Client: The target is a DUF4406 domain-containing protein, with this sequence: MATVKHNCTYVSGPMSGLEDFNHPAFNAKAAELRAAGEEVINPAEFDAEIGPDQSWDTYLRRDLILLAQHCNKIVLLPGWQSSIGARLELHVAEQLGMTVVYPTGETVHHRPAGAVKLAQHREVFA

The starting binder is a nanobody: QVQLVESGGGLVQPGGSLRLSCAASGFTMKEYLLSWVRQAPGEGFEWVSSISGNGITLDGDSAKGRFTTSRDDAKNTLYLQMSNLQPEDTGVYYCATRELTSPNPFDRSWGQGTQVTVSS

Here is the predicted structure of the unmutated complex.
């Protein structure tokens, strides 16, 4: 049965230029969230399988698919502001109505984008 | 230590199906992302698919629409159900996970592989 669930929490943050691609920080956050009972998508786990030598867009395409298909929440790691990928993931999460958790613990709940149908969107926001 | 053993390969005709298995031992695979990788004769390795500990799959271009990856954590076993096989799918299929004793997140443990041959 094809059921689309958006019940996962996505871990987002900087990787490029950091020691071990910042995987320890991603993995630690994922472990914390899983211990709290959340279903977690941690992109660092998937990076290990395709290696460090792919083009940036390969990683980003994969990550955006995982975020959009499975998640209703994004948790940002420290340093996210300097990461082009994390900022893009945040923007997508906001537009899709996800809950956003900042490194400070601040939590922002967004209204789902699907609450306004496309035709109504043009009339309301044009 | 960590062992991954693939099985289920064989000779099939184009359009046929196979189910590959990967039996894991020496670790509990439930918490780990597992992958299928293949190597065609005379070529490099091609990533086929991965499945996370919570069952989320990510498929490579060659697998989309034809292969289904699954895991049975109670049996410590990874599966690849392949359908509509074509000659281009011929190769040695391996399962892999990250190397559990390495601090390098890109080091991987591999199985010995199982041969899949698609030919008339």
């Amino acid at each position: 049965m094809a059921t689309v669930k958006h019940n996962c929490t996505y871990v987002s943050g900087p990787m490029s230029g950091l020691e071990d691609f910042n995987h320890p920080a991603f993995n630690a956050k994922a472990a914390e969230l899983r211990a709290a009972g959340e279903e977690v998508i941690n992109p660092a786990e998937f990076d290990a399988e395709i290696g460090p030598d792919q083009s940036w867009d390969t990683y980003l395409r994969r990550d955006l698919i995982l975020l959009a298909q499975h998640c209703n929440k994004i948790v940002l790691l420290p340093g996210w502001q300097s990461s082009i990928g994390a900022r893009l993931e945040l923007h997508v999460a906001e537009q899709l109505g996800m809950t956003v958790v900042y490194p400070t613990g601040e939590t922002v709940h967004h209204r789902p984008a699907g609450a306004v149908k496309l035709a109504q969107h043009r009339e309301v926001f044009a | 230590q960590v062992q991954l053993v693939e099985s289920g390969g064989g000779l099939v005709q184009p359009g046929g199906s196979l189910r590959l298995s990967c039996a894991a031992s020496g670790f509990t695979m439930k918490e780990y992302l597992l992958s299928w990788v293949r190597q065609a004769p005379g070529e490099g390795f091609e990533w086929v698919s991965s499945i996370s500990g919570n069952g989320i799959t990510l498929d490579g271009d060659s697998a989309k629409g034809r292969f289904t990856t699954s895991r049975d954590d109670a049996k410590n076993t990874l599966y690849l159900q392949m359908s509509n096989l074509q000659p281009e799918d011929t190769g040695v299929y391996y399962c892999a996970t990250r190397e559990l004793t390495s601090p390098n997140p890109f080091d991987r443990s591999w199985g010995q592989g199982t041969q899949v041959t698609v030919s008339s």

What does the site look like?

Consultant: It is mostly helical. The target offers acidic Glu45 and Glu49, basic Arg34, and nonpolar Phe46, Ile50 and Leu66, along with a loop bearing Glu39 and Ile41. Numbering runs sequentially along each chain and follows no antibody scheme. The structures and binding effects here, however plausible, are computed rather than measured. The starting nanobody has no reliable predicted position on the target.

Client: Is the variant with binder glutamate 31 to aspartate and leucine 100 to serine worse at binding than the start?

Consultant: No, it is predicted to be better, and it becomes the current lead. The nanobody now settles into a pose. Its Asp31, in CDR1, only grazes target Arg34, and its Ser100, in CDR3, makes no lasting contact. These contacts don't explain the gain, and neither substitution can be credited alone.

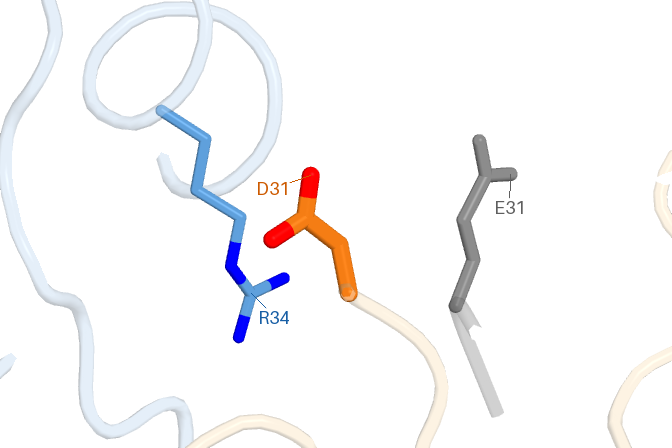
Binder glutamate 31 to aspartate beside target Arg34, with the old side chain gray, the new one orange and the target blue. Each close-up shows one of several predicted models, with close polar atoms joined by dashes; the text follows the consensus of the predictions, so the two can differ.

Client: Does phenylalanine 106 to glycine undermine what the current lead does well?

Consultant: Yes, predicted binding weakens. In this lead, Phe106 of CDR3 rests against target Phe21, His23 and Ala48, and with glycine the pose becomes uncertain. Glycine removes that packing and frees the backbone, either of which may unsettle the loop.

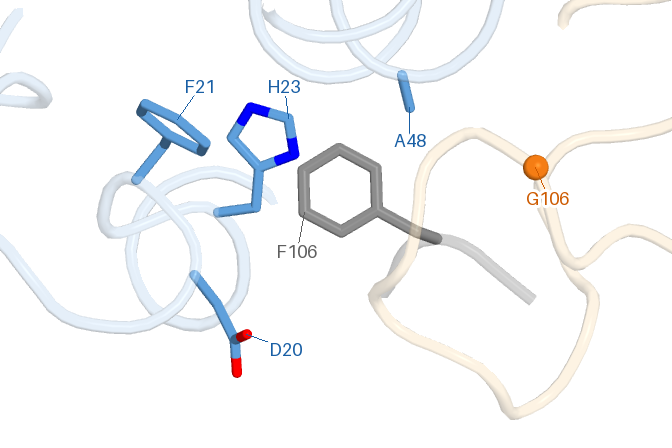
Binder phenylalanine 106 to glycine, laid onto the earlier pose, with target Phe21, His23 and Ala48.

Client: Is serine 35 to glutamate, with serine 52 to isoleucine, harmful or helpful?

Consultant: Very harmful, the predictions say. The binder's Ser35, in CDR1, hydrogen-bonds to target Glu49, and its Ser52, in CDR2, lies against target Phe46. The variant has no dependable pose. Putting an acid beside Glu49 could cause repulsion, though the bulkier isoleucine may also contribute.

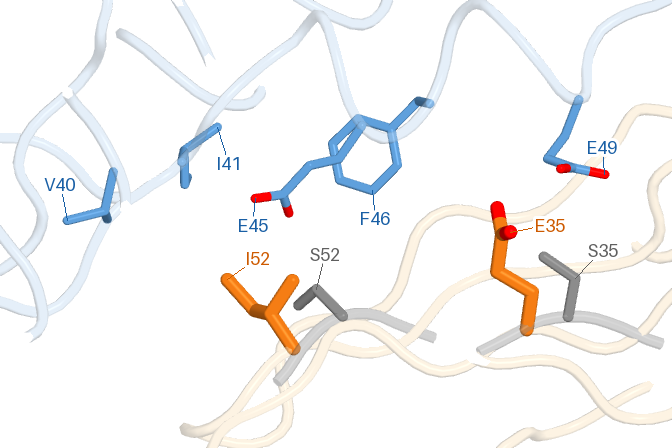
Binder serine 35 to glutamate and serine 52 to isoleucine, with target Glu45, Phe46 and Glu49.

Client: Are leucine 33 to arginine and serine 52 to leucine tolerated together without loss of affinity?

Consultant: No, much of the predicted affinity is lost. Leu33, in CDR1, nestles against target Glu45, Phe46 and Glu49, and binder Ser52 also meets Phe46. Arginine might seem suited to those acids, yet no clear pose emerges. Either larger side chain may fit poorly here.

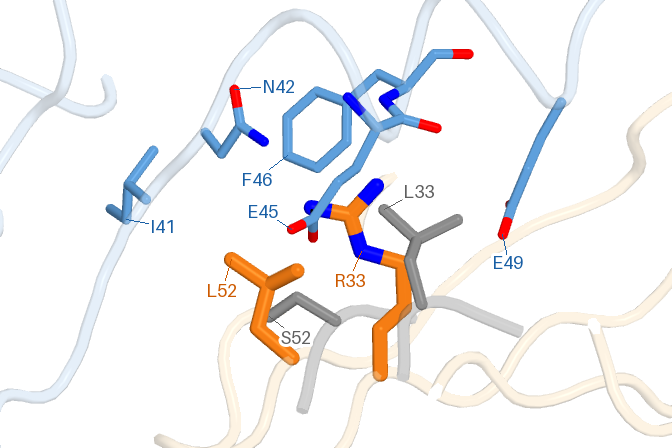
Binder leucine 33 to arginine and serine 52 to leucine, with target Glu45, Phe46 and Glu49.

Client: Is the variant with leucine 33 to tryptophan and leucine 34 to methionine a worse binder than the current lead?

Consultant: No, it is predicted to be far better, and both CDR1 substitutions carry forward. Trp33 keeps leucine's packing against target Glu45, Phe46 and Glu49 and adds a hydrogen bond to Glu45. A broad ring with an NH donor plausibly suits this aromatic and acidic patch. Position 34 makes no persistent contact before or after, but an indirect contribution remains possible.

The pose also shifts. Binder Lys30 gains a salt bridge to target Glu39, and binder Ser50 now packs against and hydrogen-bonds to target Glu49. The binder's Trp47, Ser52 and Ile56 leave target Ile50, Phe46 and Ile41, respectively.

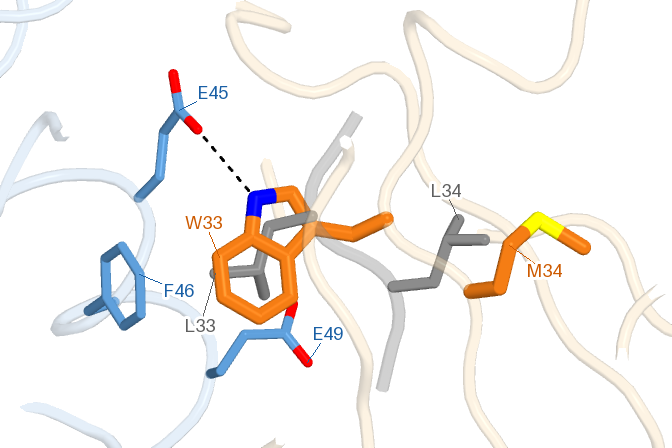
Binder leucine 33 to tryptophan and leucine 34 to methionine, with target Glu45, Phe46 and Glu49.

Client: Does phenylalanine 106 to asparagine undermine the current lead?

Consultant: No, it builds on it, with better predicted binding, and takes over as lead. In the shifted pose, binder Phe106 no longer holds any stable contact with the target, and neither does Asn106, so contacts don't explain the gain. Perhaps a polar side chain suits this CDR3 position better than an unused ring.

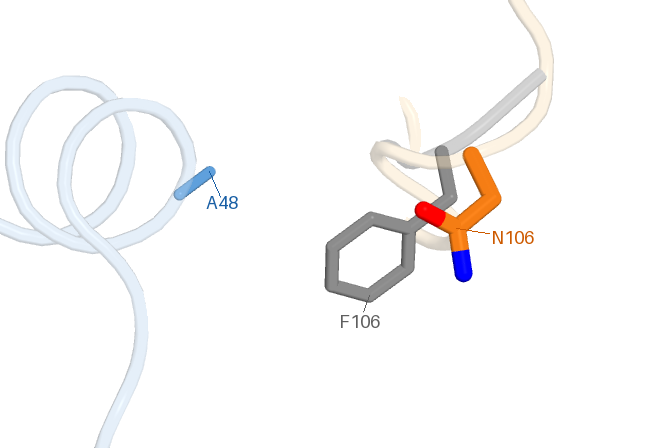
Binder phenylalanine 106 to asparagine, with target Ala48.

Client: Is serine 50 to proline, with isoleucine 56 to valine, harmful or helpful?

Consultant: Harmful, apparently, with a large predicted loss. Both sit in CDR2. Pro50 still touches target Glu49 but lacks serine's hydroxyl and its hydrogen bond. Val56 retains isoleucine's contacts with target Phe46 and His70 but no longer reaches Leu66. Either loss could matter.

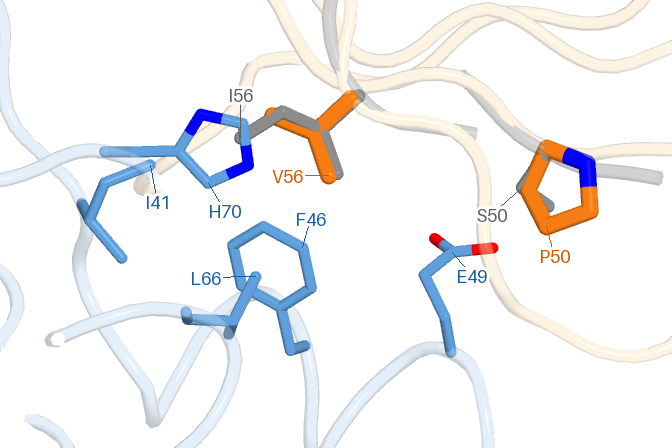
Binder serine 50 to proline and isoleucine 56 to valine, with target Phe46, Glu49, Leu66 and His70.

Client: Is asparagine 54 to proline tolerated without loss of affinity?

Consultant: No, predicted affinity falls. Asn54, in CDR2, hydrogen-bonds to target Glu39, whereas proline merely leans against it. Proline has no donor to offer the carboxylate, which probably explains the cost.

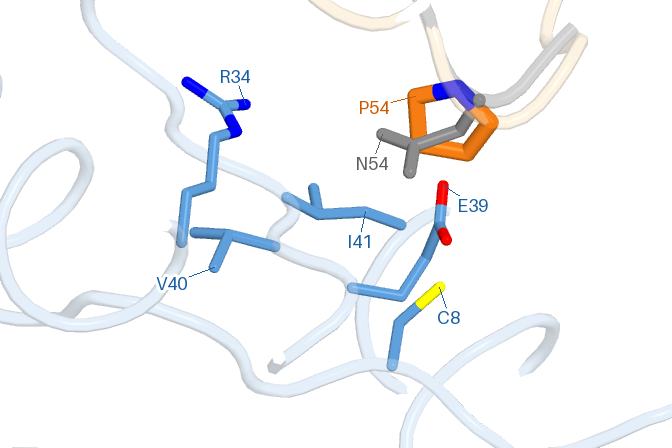
Binder asparagine 54 to proline, with target Arg34, Glu39, Val40 and Ile41.

Client: Is the leucine 58 to tryptophan variant worse at binding than the current lead?

Consultant: Yes, it is predicted to be far worse. Leu58, in CDR2, fits against target Phe46 and Glu49, and with tryptophan the nanobody cannot be placed reliably. The ring may be too large for a space that accommodates leucine.

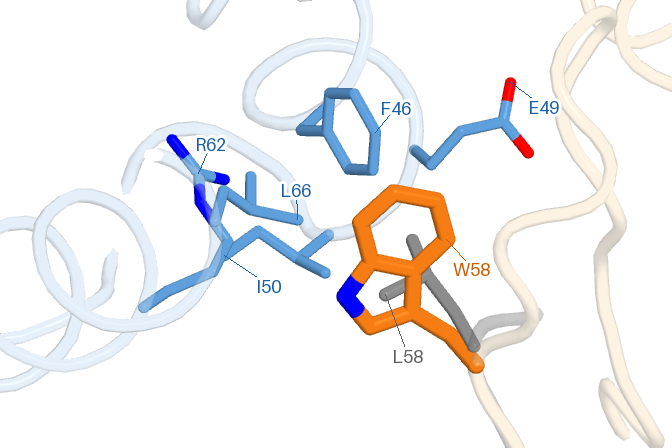
Binder leucine 58 to tryptophan, laid onto the earlier pose, with target Phe46, Glu49 and Ile50.

Client: Do serine 50 to tryptophan and serine 102 to phenylalanine undermine the current lead?

Consultant: Yes, severely, according to the predictions. Binder Ser50 hydrogen-bonds to target Glu49, while Ser102, in CDR3, just brushes target Asn27. With both enlarged, no convincing pose remains. Crowding around Glu49 is a reasonable guess, but the two effects can't be separated.

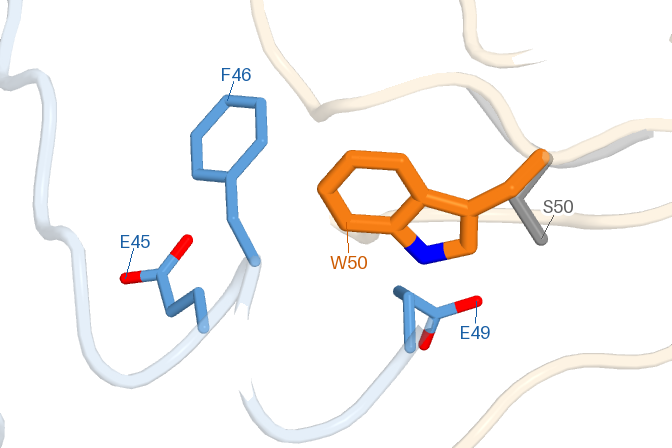
Binder serine 50 to tryptophan, laid onto the earlier pose, with target Glu45, Phe46 and Glu49.

Client: Is asparagine 54 to glycine, with arginine 98 to histidine, harmful or helpful?

Consultant: Very harmful to modelled binding. Arg98, in CDR3, forms a salt bridge with target Glu49 and a hydrogen bond to the backbone of target Glu45. Histidine is shorter and mostly neutral, and glycine lacks the amide that binder Asn54 offers target Glu39. The pose is no longer well defined, possibly because both anchors weaken.

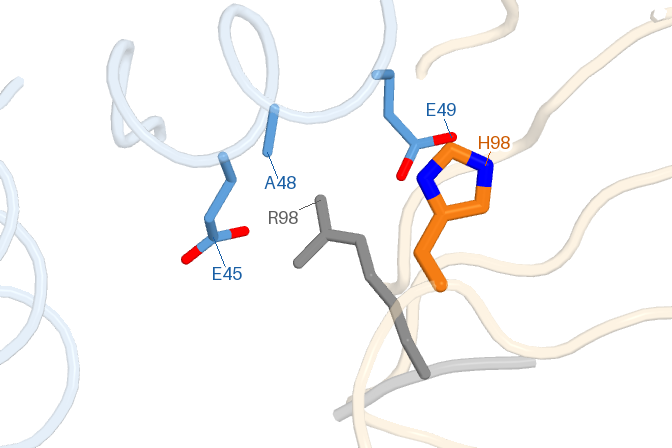
Binder arginine 98 to histidine, laid onto the earlier pose, with target Glu45, Ala48 and Glu49.

Client: Are lysine 30 to aspartate and serine 50 to glycine tolerated without loss of affinity?

Consultant: No, computed affinity drops sharply. In CDR1, Asp30 loses lysine's salt bridge to target Glu39, whose charge it now shares. Binder Gly50 loses serine's hydrogen bond and scarcely reaches target Glu49, and binder Pro105 leaves target Ala48. The binder's Ser35 and Trp47 pick up hydrogen bonds to Glu49, and Trp47 meets target Ile50 again, but these seem not to compensate.

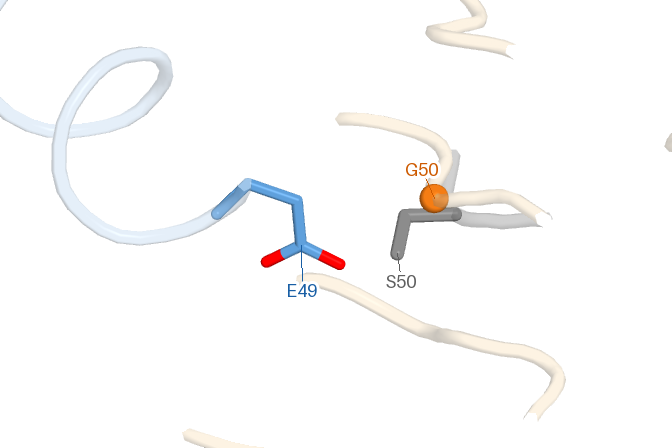
Binder serine 50 to glycine, with target Glu49.

Client: Is the variant with serine 50 to glutamate and asparagine 54 to proline worse than the current lead?

Consultant: Yes, it is expected to bind far worse. It replaces hydrogen-bond donors to target Glu49 and Glu39, and has no settled pose. Binder Pro54 alone costs less and keeps a pose, so Glu50 probably adds damage, perhaps by repelling target Glu49.

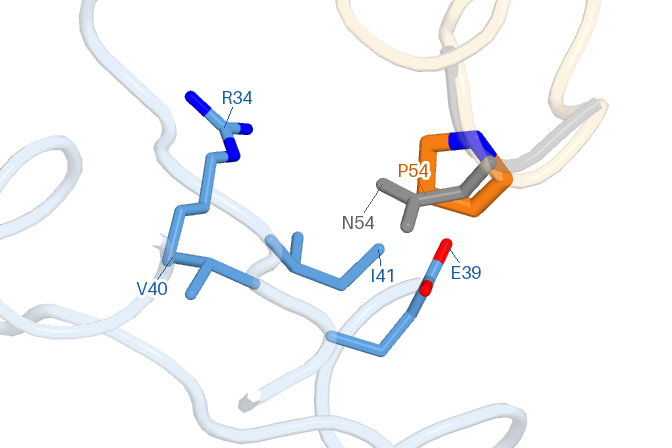
Binder asparagine 54 to proline, with target Arg34, Glu39, Val40 and Ile41.

Client: Does leucine 58 to glutamine undermine the current lead?

Consultant: Yes, predicted binding suffers greatly. Binder Leu58 sits against target Phe46 and Glu49, while the glutamine variant finds no trustworthy placement. Glutamine is similar in size but polar. Together with the tryptophan result, this suggests the position needs both nonpolar character and a moderate size.

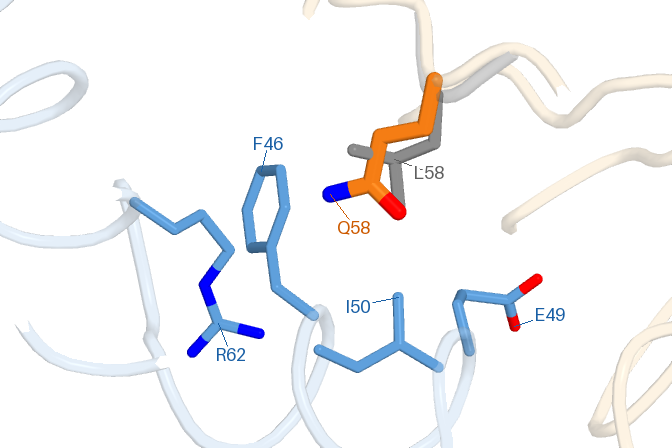
Binder leucine 58 to glutamine, laid onto the earlier pose, with target Phe46, Glu49 and Ile50.

Client: Is tryptophan 33 to leucine, with serine 100 to leucine, harmful or helpful?

Consultant: Harmful, by a wide predicted margin. Both restore starting residues, and the pose is again uncertain. Leu33 cannot make tryptophan's hydrogen bond to target Glu45. Binder Ser100 only skims target Arg34 and Glu45, though leucine may sit badly near those charges. Each reverses part of an earlier gain, so neither takes the blame alone.

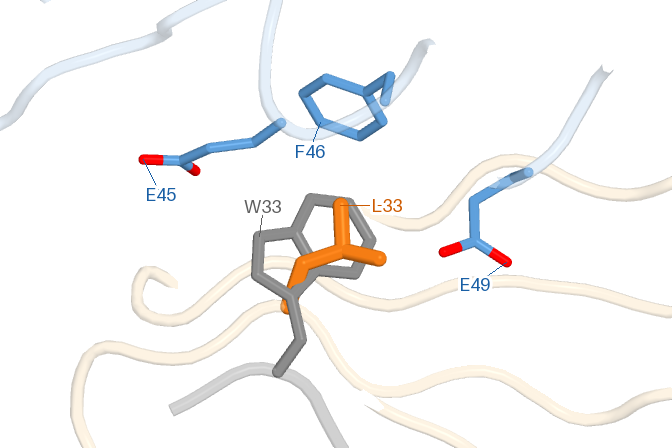
Binder tryptophan 33 to leucine, with target Glu45, Phe46 and Glu49.

Client: Which design comes out best overall?

Consultant: The one carrying Asp31, Trp33, Met34, Ser100 and Asn106. It is predicted to bind far better than the start, with a confidently modelled interface. Its sequence is: QVQLVESGGGLVQPGGSLRLSCAASGFTMKDYWMSWVRQAPGEGFEWVSSISGNGITLDGDSAKGRFTTSRDDAKNTLYLQMSNLQPEDTGVYYCATRESTSPNPNDRSWGQGTQVTVSS

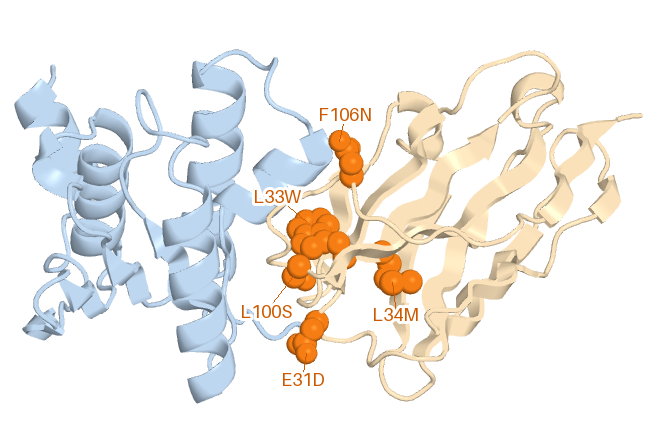
The whole final complex, with the target pale blue, the binder pale orange and the side chains that differ from the start as orange spheres.

Client: What does this target want from a binder?

Consultant: The predictions favor donors and positive charges facing its acids. Binder Lys30 and Asn54 engage target Glu39, while binder Ser50, Arg98 and Arg108 engage target Glu49. At binder position 33, they favor a ring that both packs and donates a hydrogen bond to target Glu45.

Around target Phe46, they favor medium-sized aliphatic side chains, the binder's Ile56 and Leu58. In CDR3, Thr101 and Pro105 add packing against target Asn27 and Ala48, while position 106 does well as a polar residue without a steady contact.

They argue against proline at binder position 54 and bulky or polar replacements at 58. With less certainty, since the substitutions come in pairs, they also disfavor acids at 30, 35 and 50, histidine at 98, and giving up the small hydroxyl side chain at 50.